The surface of aspartate 1-decarboxylase that this antibody Fv covers is a patch of loops and strands with a little helix, dotted with arginines and acidic side chains.

Target: MRWVLRSKIHKATVTRTDLHYIGSITIDEDLLERVGLWPGEKVLIVSNTTGMRLETYVITGRRGSGEVCMNGASAHLIKAGEEIIIMGFELTDKPIAPRVVLVDRRNAVIEYLSDE

Starting Fv: VH: QVQLVESGGGVVRPGRSLRLSCAASGFTFSKYSMNWVRQAPGKGLEWVAYIYAKTGDSYYRDSVKGRFTISRDDSKNTLYLQMNSLRTEDTAVYYCARENSDYSDYDSPDYALLVWGLGTTVTVSS VL: DIVMTQSPLSLSVTPGEPASISCRSSQSLLTSDGDSLLDWYLQKPGHSPQLLIYLASNRASGVPDRFSGSGSGTEYTLKISRVEAEDVGVYYCMQSFLQPFTFGQGTKLEIK

The predicted pose of the binder on its target:
């Protein structure tokens, strides 16, 4: 079995940070559903702005808000306004077609890349 | 001559439905994201919804989510707002508005509302 | 929701004098590429809104150069270097950073 990309939110903008909260990433629940990410799921975060990479887990944000919030210690590494990539992986014994969205700076979906 | 013209406003009782239309001309409608903005009598501007050009994905303010549906017909150059379960708080002039950048303009994208219609009045009263 | 707070809410100006309108957001509107997602509109009496300034500081096409915008992050200012009679109306700032997109309360500009 191999780890294969299953979900990707491409070029999201971090809308705020919360150093006080437990390490996680808050993501608009509509965005999660569009790419098939579950609350509590482990994700890889990569900043296009700085090259920073980290792993954390997902919690739900308000539907349709475009919210993407870095919580806890990750807020030291990735700041509000940065452009990031959010990736989820699946352990599988067969190839899968990932669900990928491209978003604008408001975190609105502008393209579905993987369901063509 | 870039132009947006709204229609379909009227006087209705609470709980009823209306459908607003916005006819576009003078530009390639299918390339632009479109918005509805409203203004209650004597009040400020309030964003209602937008629909993305390429994907057709739609986004709403919380107070109208589930009741209003924004849609577009690119073959008719027309934007729509279906308003169900209308409330007195929905009484306003409704403007359609076009974003400045089309979806292919990656050089200097901006989301400012450059082109506005004249507005259509919706009155929800008992 | 991002709250947009304008100051003042009403402004009375002698023609030829400057005017200044501020807009404060409850969180930063700045992206890492240097743009602030903040626009200014004028609604003249009896008319639809018209775009004046986009991305905090860029004048829309056809807007006179007596209008200027500045600011970044959470604080923004619209300035009119010399007010003319045609500038009468209500000025709004709007953020497009986080849904729901929100306007300020409006600043009514009148001639003395």

Numbering runs sequentially along each chain. Antibody residues are labelled heavy-chain or light-chain, and unlabelled residues belong to the target. All structures and binding effects here come from a computer model, with nothing measured at the bench. Each design applies one or more swaps to the template, the best design so far.

## Light-chain position 30

Problem: What does light-chain L30→G do in CDR-L1?

Solution: Predicted affinity holds about steady, and the template stays. Leucine and glycine both only graze G81, so this side chain seems to contribute little.

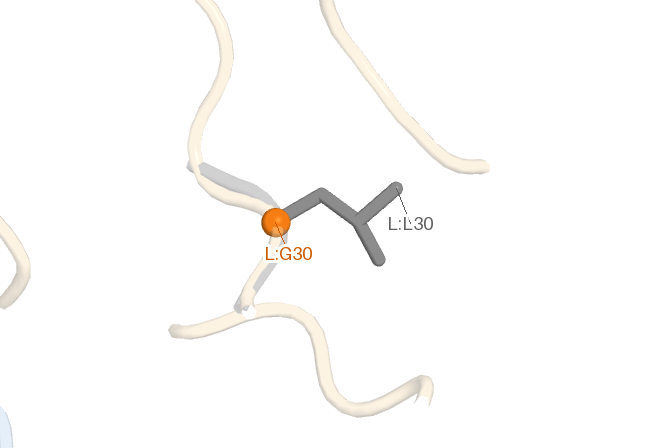
Light-chain L30→G, with the old side chain gray and the new orange; target residues, blue in close-ups, are too distant to appear here. In every panel, a dashed line is a polar contact in that particular model; the text follows the consensus of the predictions, so the two can differ.

## An acid at heavy-chain 111

Problem: How does heavy-chain Y111→E fare in CDR-H3?

Solution: Predicted affinity falls sharply. The tyrosine lies against D104, R105 and R106 and hydrogen-bonds to the R105 backbone. The glutamate design cannot be placed reliably, but a charge complementary to the arginines apparently cannot replace those contacts.

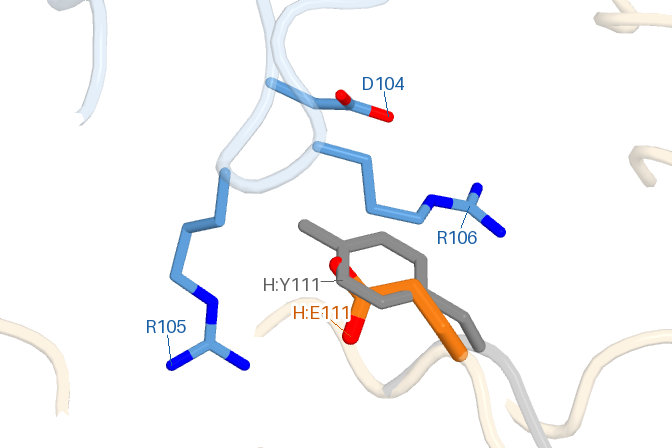
Heavy-chain Y111→E beside D104, R105 and R106.

## Swaps across both chains

Problem: What happens when heavy-chain Y52→W (CDR-H2) joins light-chain S32→D (CDR-L1) and light-chain L98→Y (CDR-L3)?

Solution: The result is a large fall in predicted affinity. In the template, the tyrosine touches I110, the serine hydrogen-bonds to T49 and G81, and the leucine rests on T15, G66 and E67. With simultaneous swaps and no dependable new structure, none can be singled out.

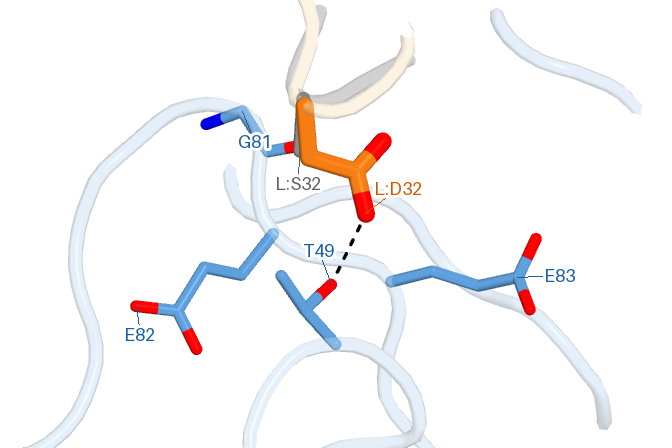
Light-chain S32→D near T49, G81, E82 and E83.

## An amide at light-chain 31

Problem: What follows from light-chain T31→N in CDR-L1?

Solution: Predicted affinity falls steeply. Threonine leans against R105, while asparagine's placement is uncertain. A more polar group may be a poorer partner for the arginine's hydrocarbon stem.

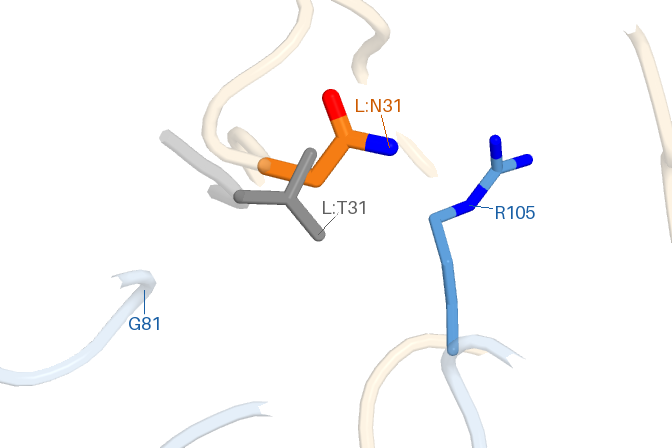
Light-chain T31→N with G81 and R105.

## Light-chain position 27

Problem: Does light-chain Q27→T, in CDR-L1, change anything?

Solution: Yes, predicted affinity falls. Glutamine hydrogen-bonds to the T15 backbone. Threonine may be too short to reach, though the model offers no firm geometry to confirm this.

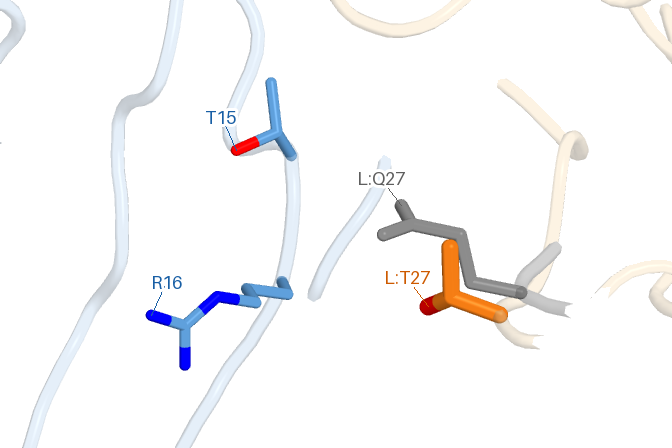
Light-chain Q27→T beside T15 and R16.

## A base at heavy-chain 111

Problem: What about heavy-chain Y111→R?

Solution: Predicted affinity falls far below the template's, and the binding arrangement is unresolved. Arginine gives up the ring that covers D104 through R106 and may repel the target's arginines. Since both charges fare badly, losing tyrosine is the likelier common cause.

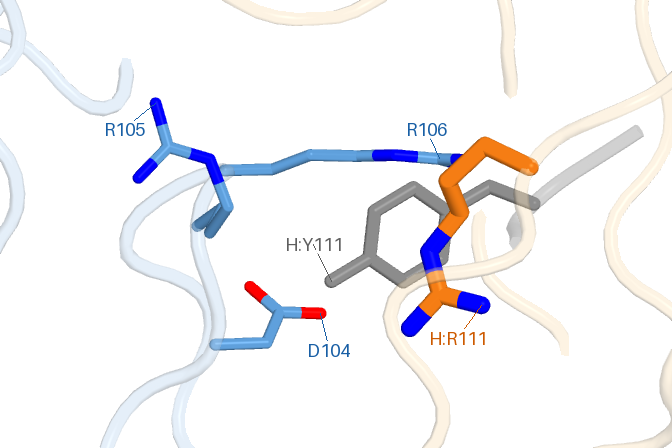
Heavy-chain Y111→R with D104, R105 and R106.

## Heavy-chain position 54

Problem: How does heavy-chain K54→Y play out in CDR-H2?

Solution: It brings a fall in predicted affinity. Lysine forms a salt bridge with E111, which neutral tyrosine cannot do. That is a plausible cause, although the ring's position is unknown.

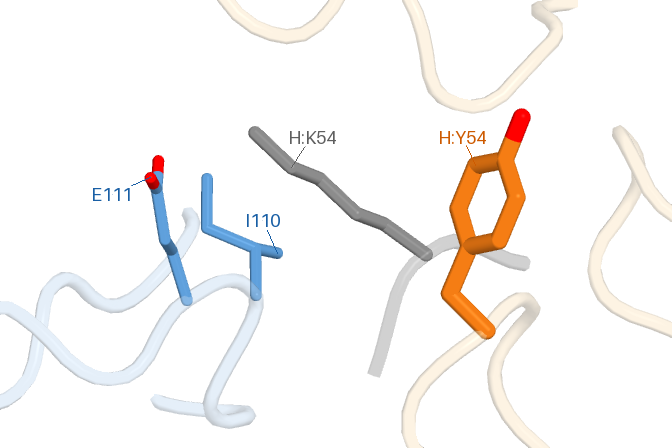
Heavy-chain K54→Y near I110 and E111.

## Heavy-chain position 50

Problem: What is the effect of heavy-chain Y50→Q in CDR-H2?

Solution: Predicted affinity falls a long way. The tyrosine sits against R106, and aromatic rings suit arginine's flat, charged tip. Glutamine probably offers less, but this design yields no trustworthy structure.

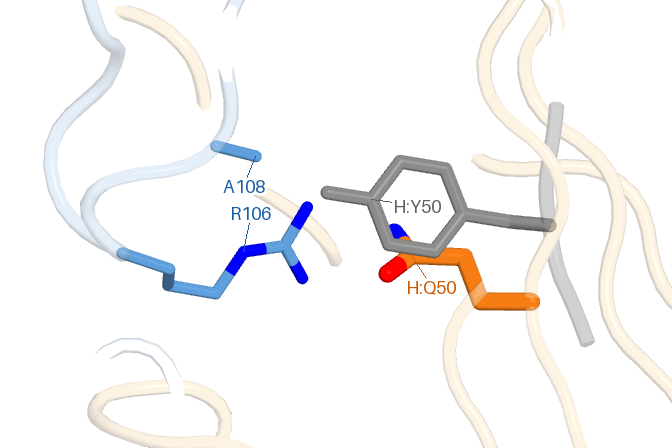
Heavy-chain Y50→Q beside R106 and A108.

## An aliphatic residue at light-chain 31

Problem: Where does light-chain T31→L take the design?

Solution: Predicted affinity rises sharply, and this becomes the template. Leucine contacts R105 just as threonine does, so the partner alone does not explain the gain. A larger nonpolar surface may fit the arginine's stem more snugly.

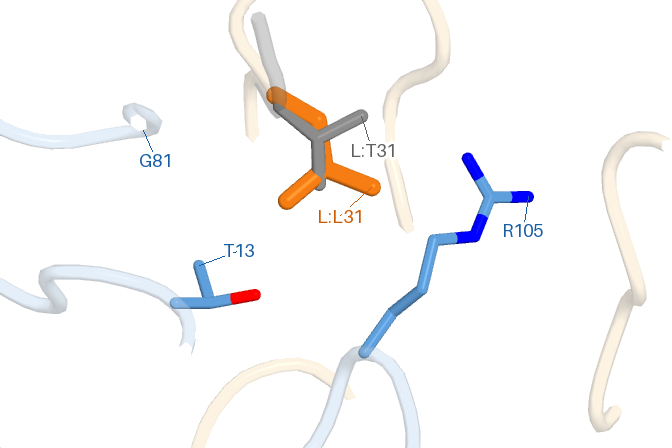
Light-chain T31→L among T13, G81 and R105.

## An aromatic residue at light-chain 31

Problem: What does light-chain L31→W do to the new template?

Solution: Predicted affinity falls heavily, so leucine stays. Leucine nestles against R105, whereas the tryptophan design has no settled placement. The double ring may simply be too bulky.

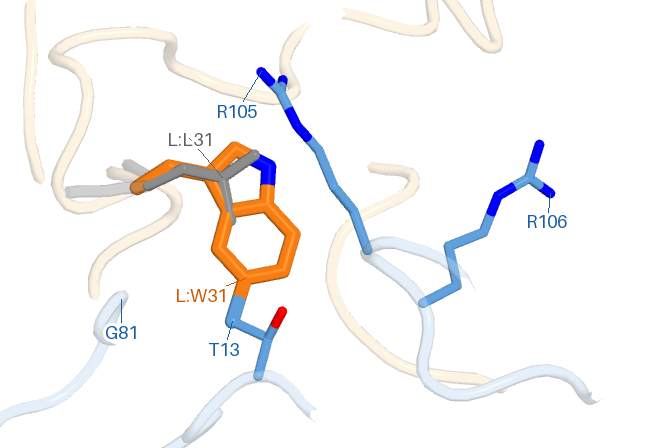
Light-chain L31→W with T13, G81, R105 and R106.

## Light-chain position 98

Problem: How does light-chain L98→N fare in CDR-L3?

Solution: With asparagine, predicted affinity falls. Leucine touches T15 and E67, but asparagine keeps only T15. Neighbouring light-chain Q99 also loses its backbone hydrogen bond with S65. These losses seem to outweigh new packing between heavy-chain P109 and R105.

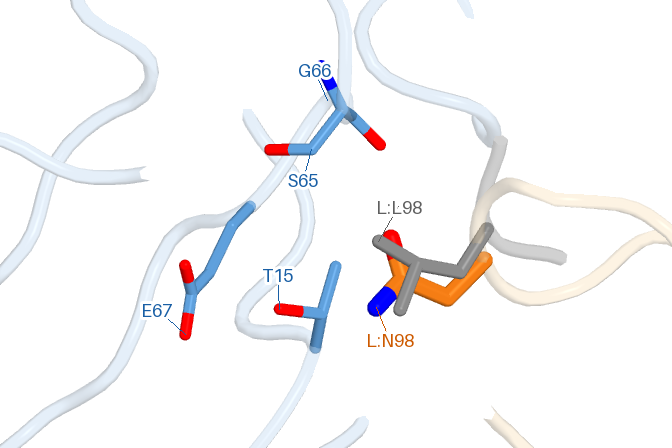
Light-chain L98→N near T15, S65, G66 and E67.

## Light-chain position 99

Problem: What comes of light-chain Q99→R, next door in CDR-L3?

Solution: Predicted affinity rises, and the swap joins the template. Glutamine lies along G64 and S65, with its backbone hydrogen-bonded to R62 and S65. Arginine keeps the S65 contacts and adds a salt bridge with D28, plus hydrogen bonds to the G64 and R106 backbones. Its reach, charge and multiple hydrogen-bond donors likely account for the gain.

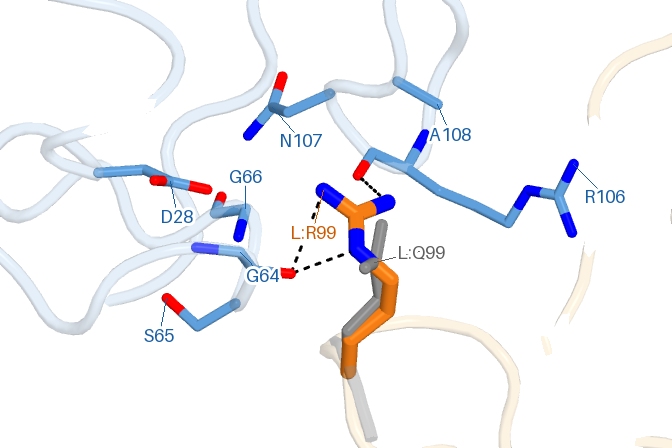
Light-chain Q99→R among D28, G64, S65 and R106.

## Swaps in CDR-H1, CDR-H3 and CDR-L1

Problem: What do heavy-chain S33→N, heavy-chain P109→E and light-chain S32→A do together?

Solution: The trio gives a rise in predicted affinity, and all three enter the template. In CDR-H3, glutamate preserves proline's backbone hydrogen bond to R105 while adding packing and a salt bridge there. In CDR-H1, asparagine brushes R106, where serine has no lasting contact. In CDR-L1, alanine gives up serine's side-chain hydrogen bonds to T49 and G81, but rests on T49 and keeps the backbone bond with G81.

The unchanged heavy-chain Y52 also gains hydrogen bonds to D104 and R106 and settles against D104. The salt bridge is an appealing explanation, but no design isolates it.

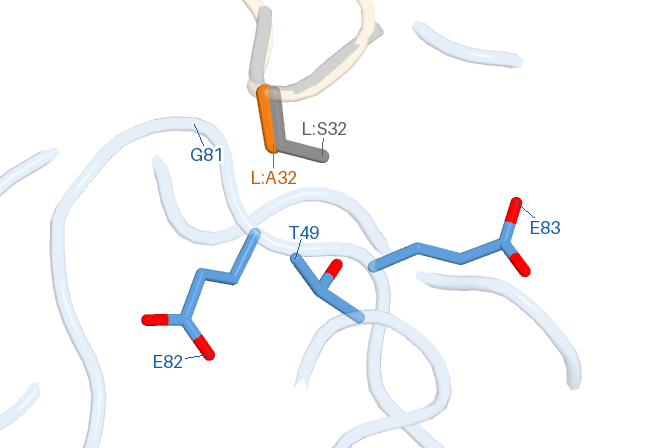
Light-chain S32→A beside T49, G81, E82 and E83.

## Swaps in CDR-H3, CDR-L1 and CDR-L3

Problem: What do heavy-chain Y111→F, light-chain L30→I and light-chain P100→I do together?

Solution: Predicted affinity falls sharply, leaving the template unchanged. Phenylalanine still covers D104 through R106 but, lacking a hydroxyl, loses the hydrogen bond to the R105 backbone. Light-chain positions 30 and 100 only skim G81 and R62, respectively, before and after.

Elsewhere, heavy-chain E109 loses its backbone bond to R105, light-chain L31 leaves T13, and heavy-chain K65 approaches the like-charged R62. Heavy-chain Y59 shifts from G64 to A108, and heavy-chain Y50 gains a hydrogen bond to R106. The missing hydroxyl may matter, but its effect cannot be separated from the other swaps.

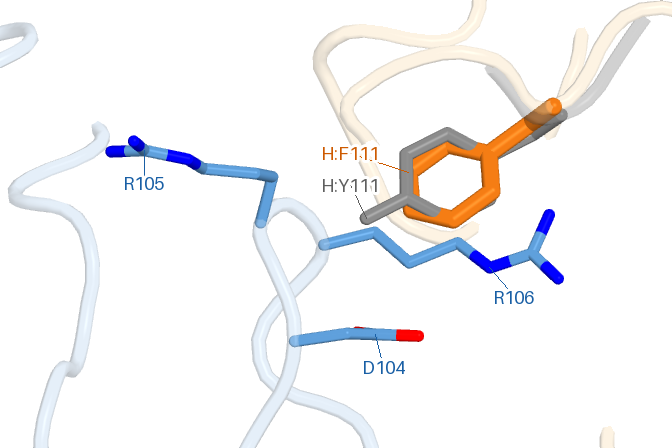
Heavy-chain Y111→F against D104, R105 and R106.

## The resulting binder

The best design combines light-chain T31→L, S32→A and Q99→R with heavy-chain S33→N and P109→E. Its predicted affinity is far above that of the start, and its interface is modelled with confidence.

Final Fv: VH: QVQLVESGGGVVRPGRSLRLSCAASGFTFSKYNMNWVRQAPGKGLEWVAYIYAKTGDSYYRDSVKGRFTISRDDSKNTLYLQMNSLRTEDTAVYYCARENSDYSDYDSEDYALLVWGLGTTVTVSS VL: DIVMTQSPLSLSVTPGEPASISCRSSQSLLLADGDSLLDWYLQKPGHSPQLLIYLASNRASGVPDRFSGSGSGTEYTLKISRVEAEDVGVYYCMQSFLRPFTFGQGTKLEIK

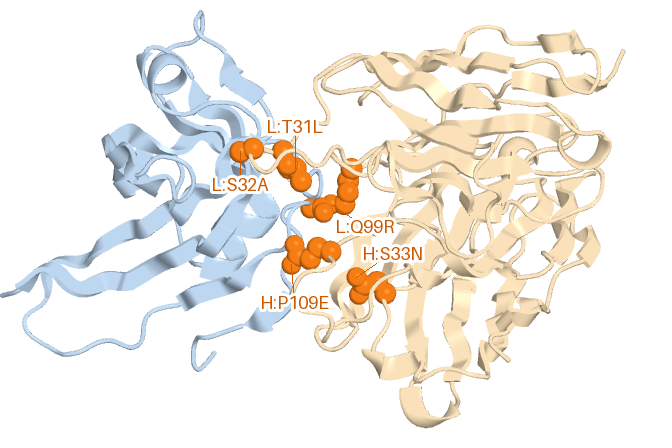
The whole final complex, with the target pale blue, the binder pale orange and side chains that differ from the start as orange spheres.

The predictions favor a binder that surrounds R105 and R106 with both acids and nonpolar surfaces. Heavy-chain E109 and light-chain D33 and D35 pair with R105, while heavy-chain E99 pairs with R106. Alongside these charges, tyrosine is preferred at heavy-chain 50 and 111, and a medium-sized hydrophobe, leucine, at light-chain 31.

Around that core, the model favors arginine at light-chain 99 to reach D28, leucine at light-chain 98 against T15 and E67, and glutamine at light-chain 27 for the T15 backbone. Lysine beats tyrosine at heavy-chain 54, although its salt bridge is not among the final contacts.

The swaps to avoid, on these predictions, put asparagine or tryptophan at light-chain 31, threonine at light-chain 27 or asparagine at light-chain 98, or trade the rings at heavy-chain 50 and 111 for flexible polar side chains, even when the charge looks complementary.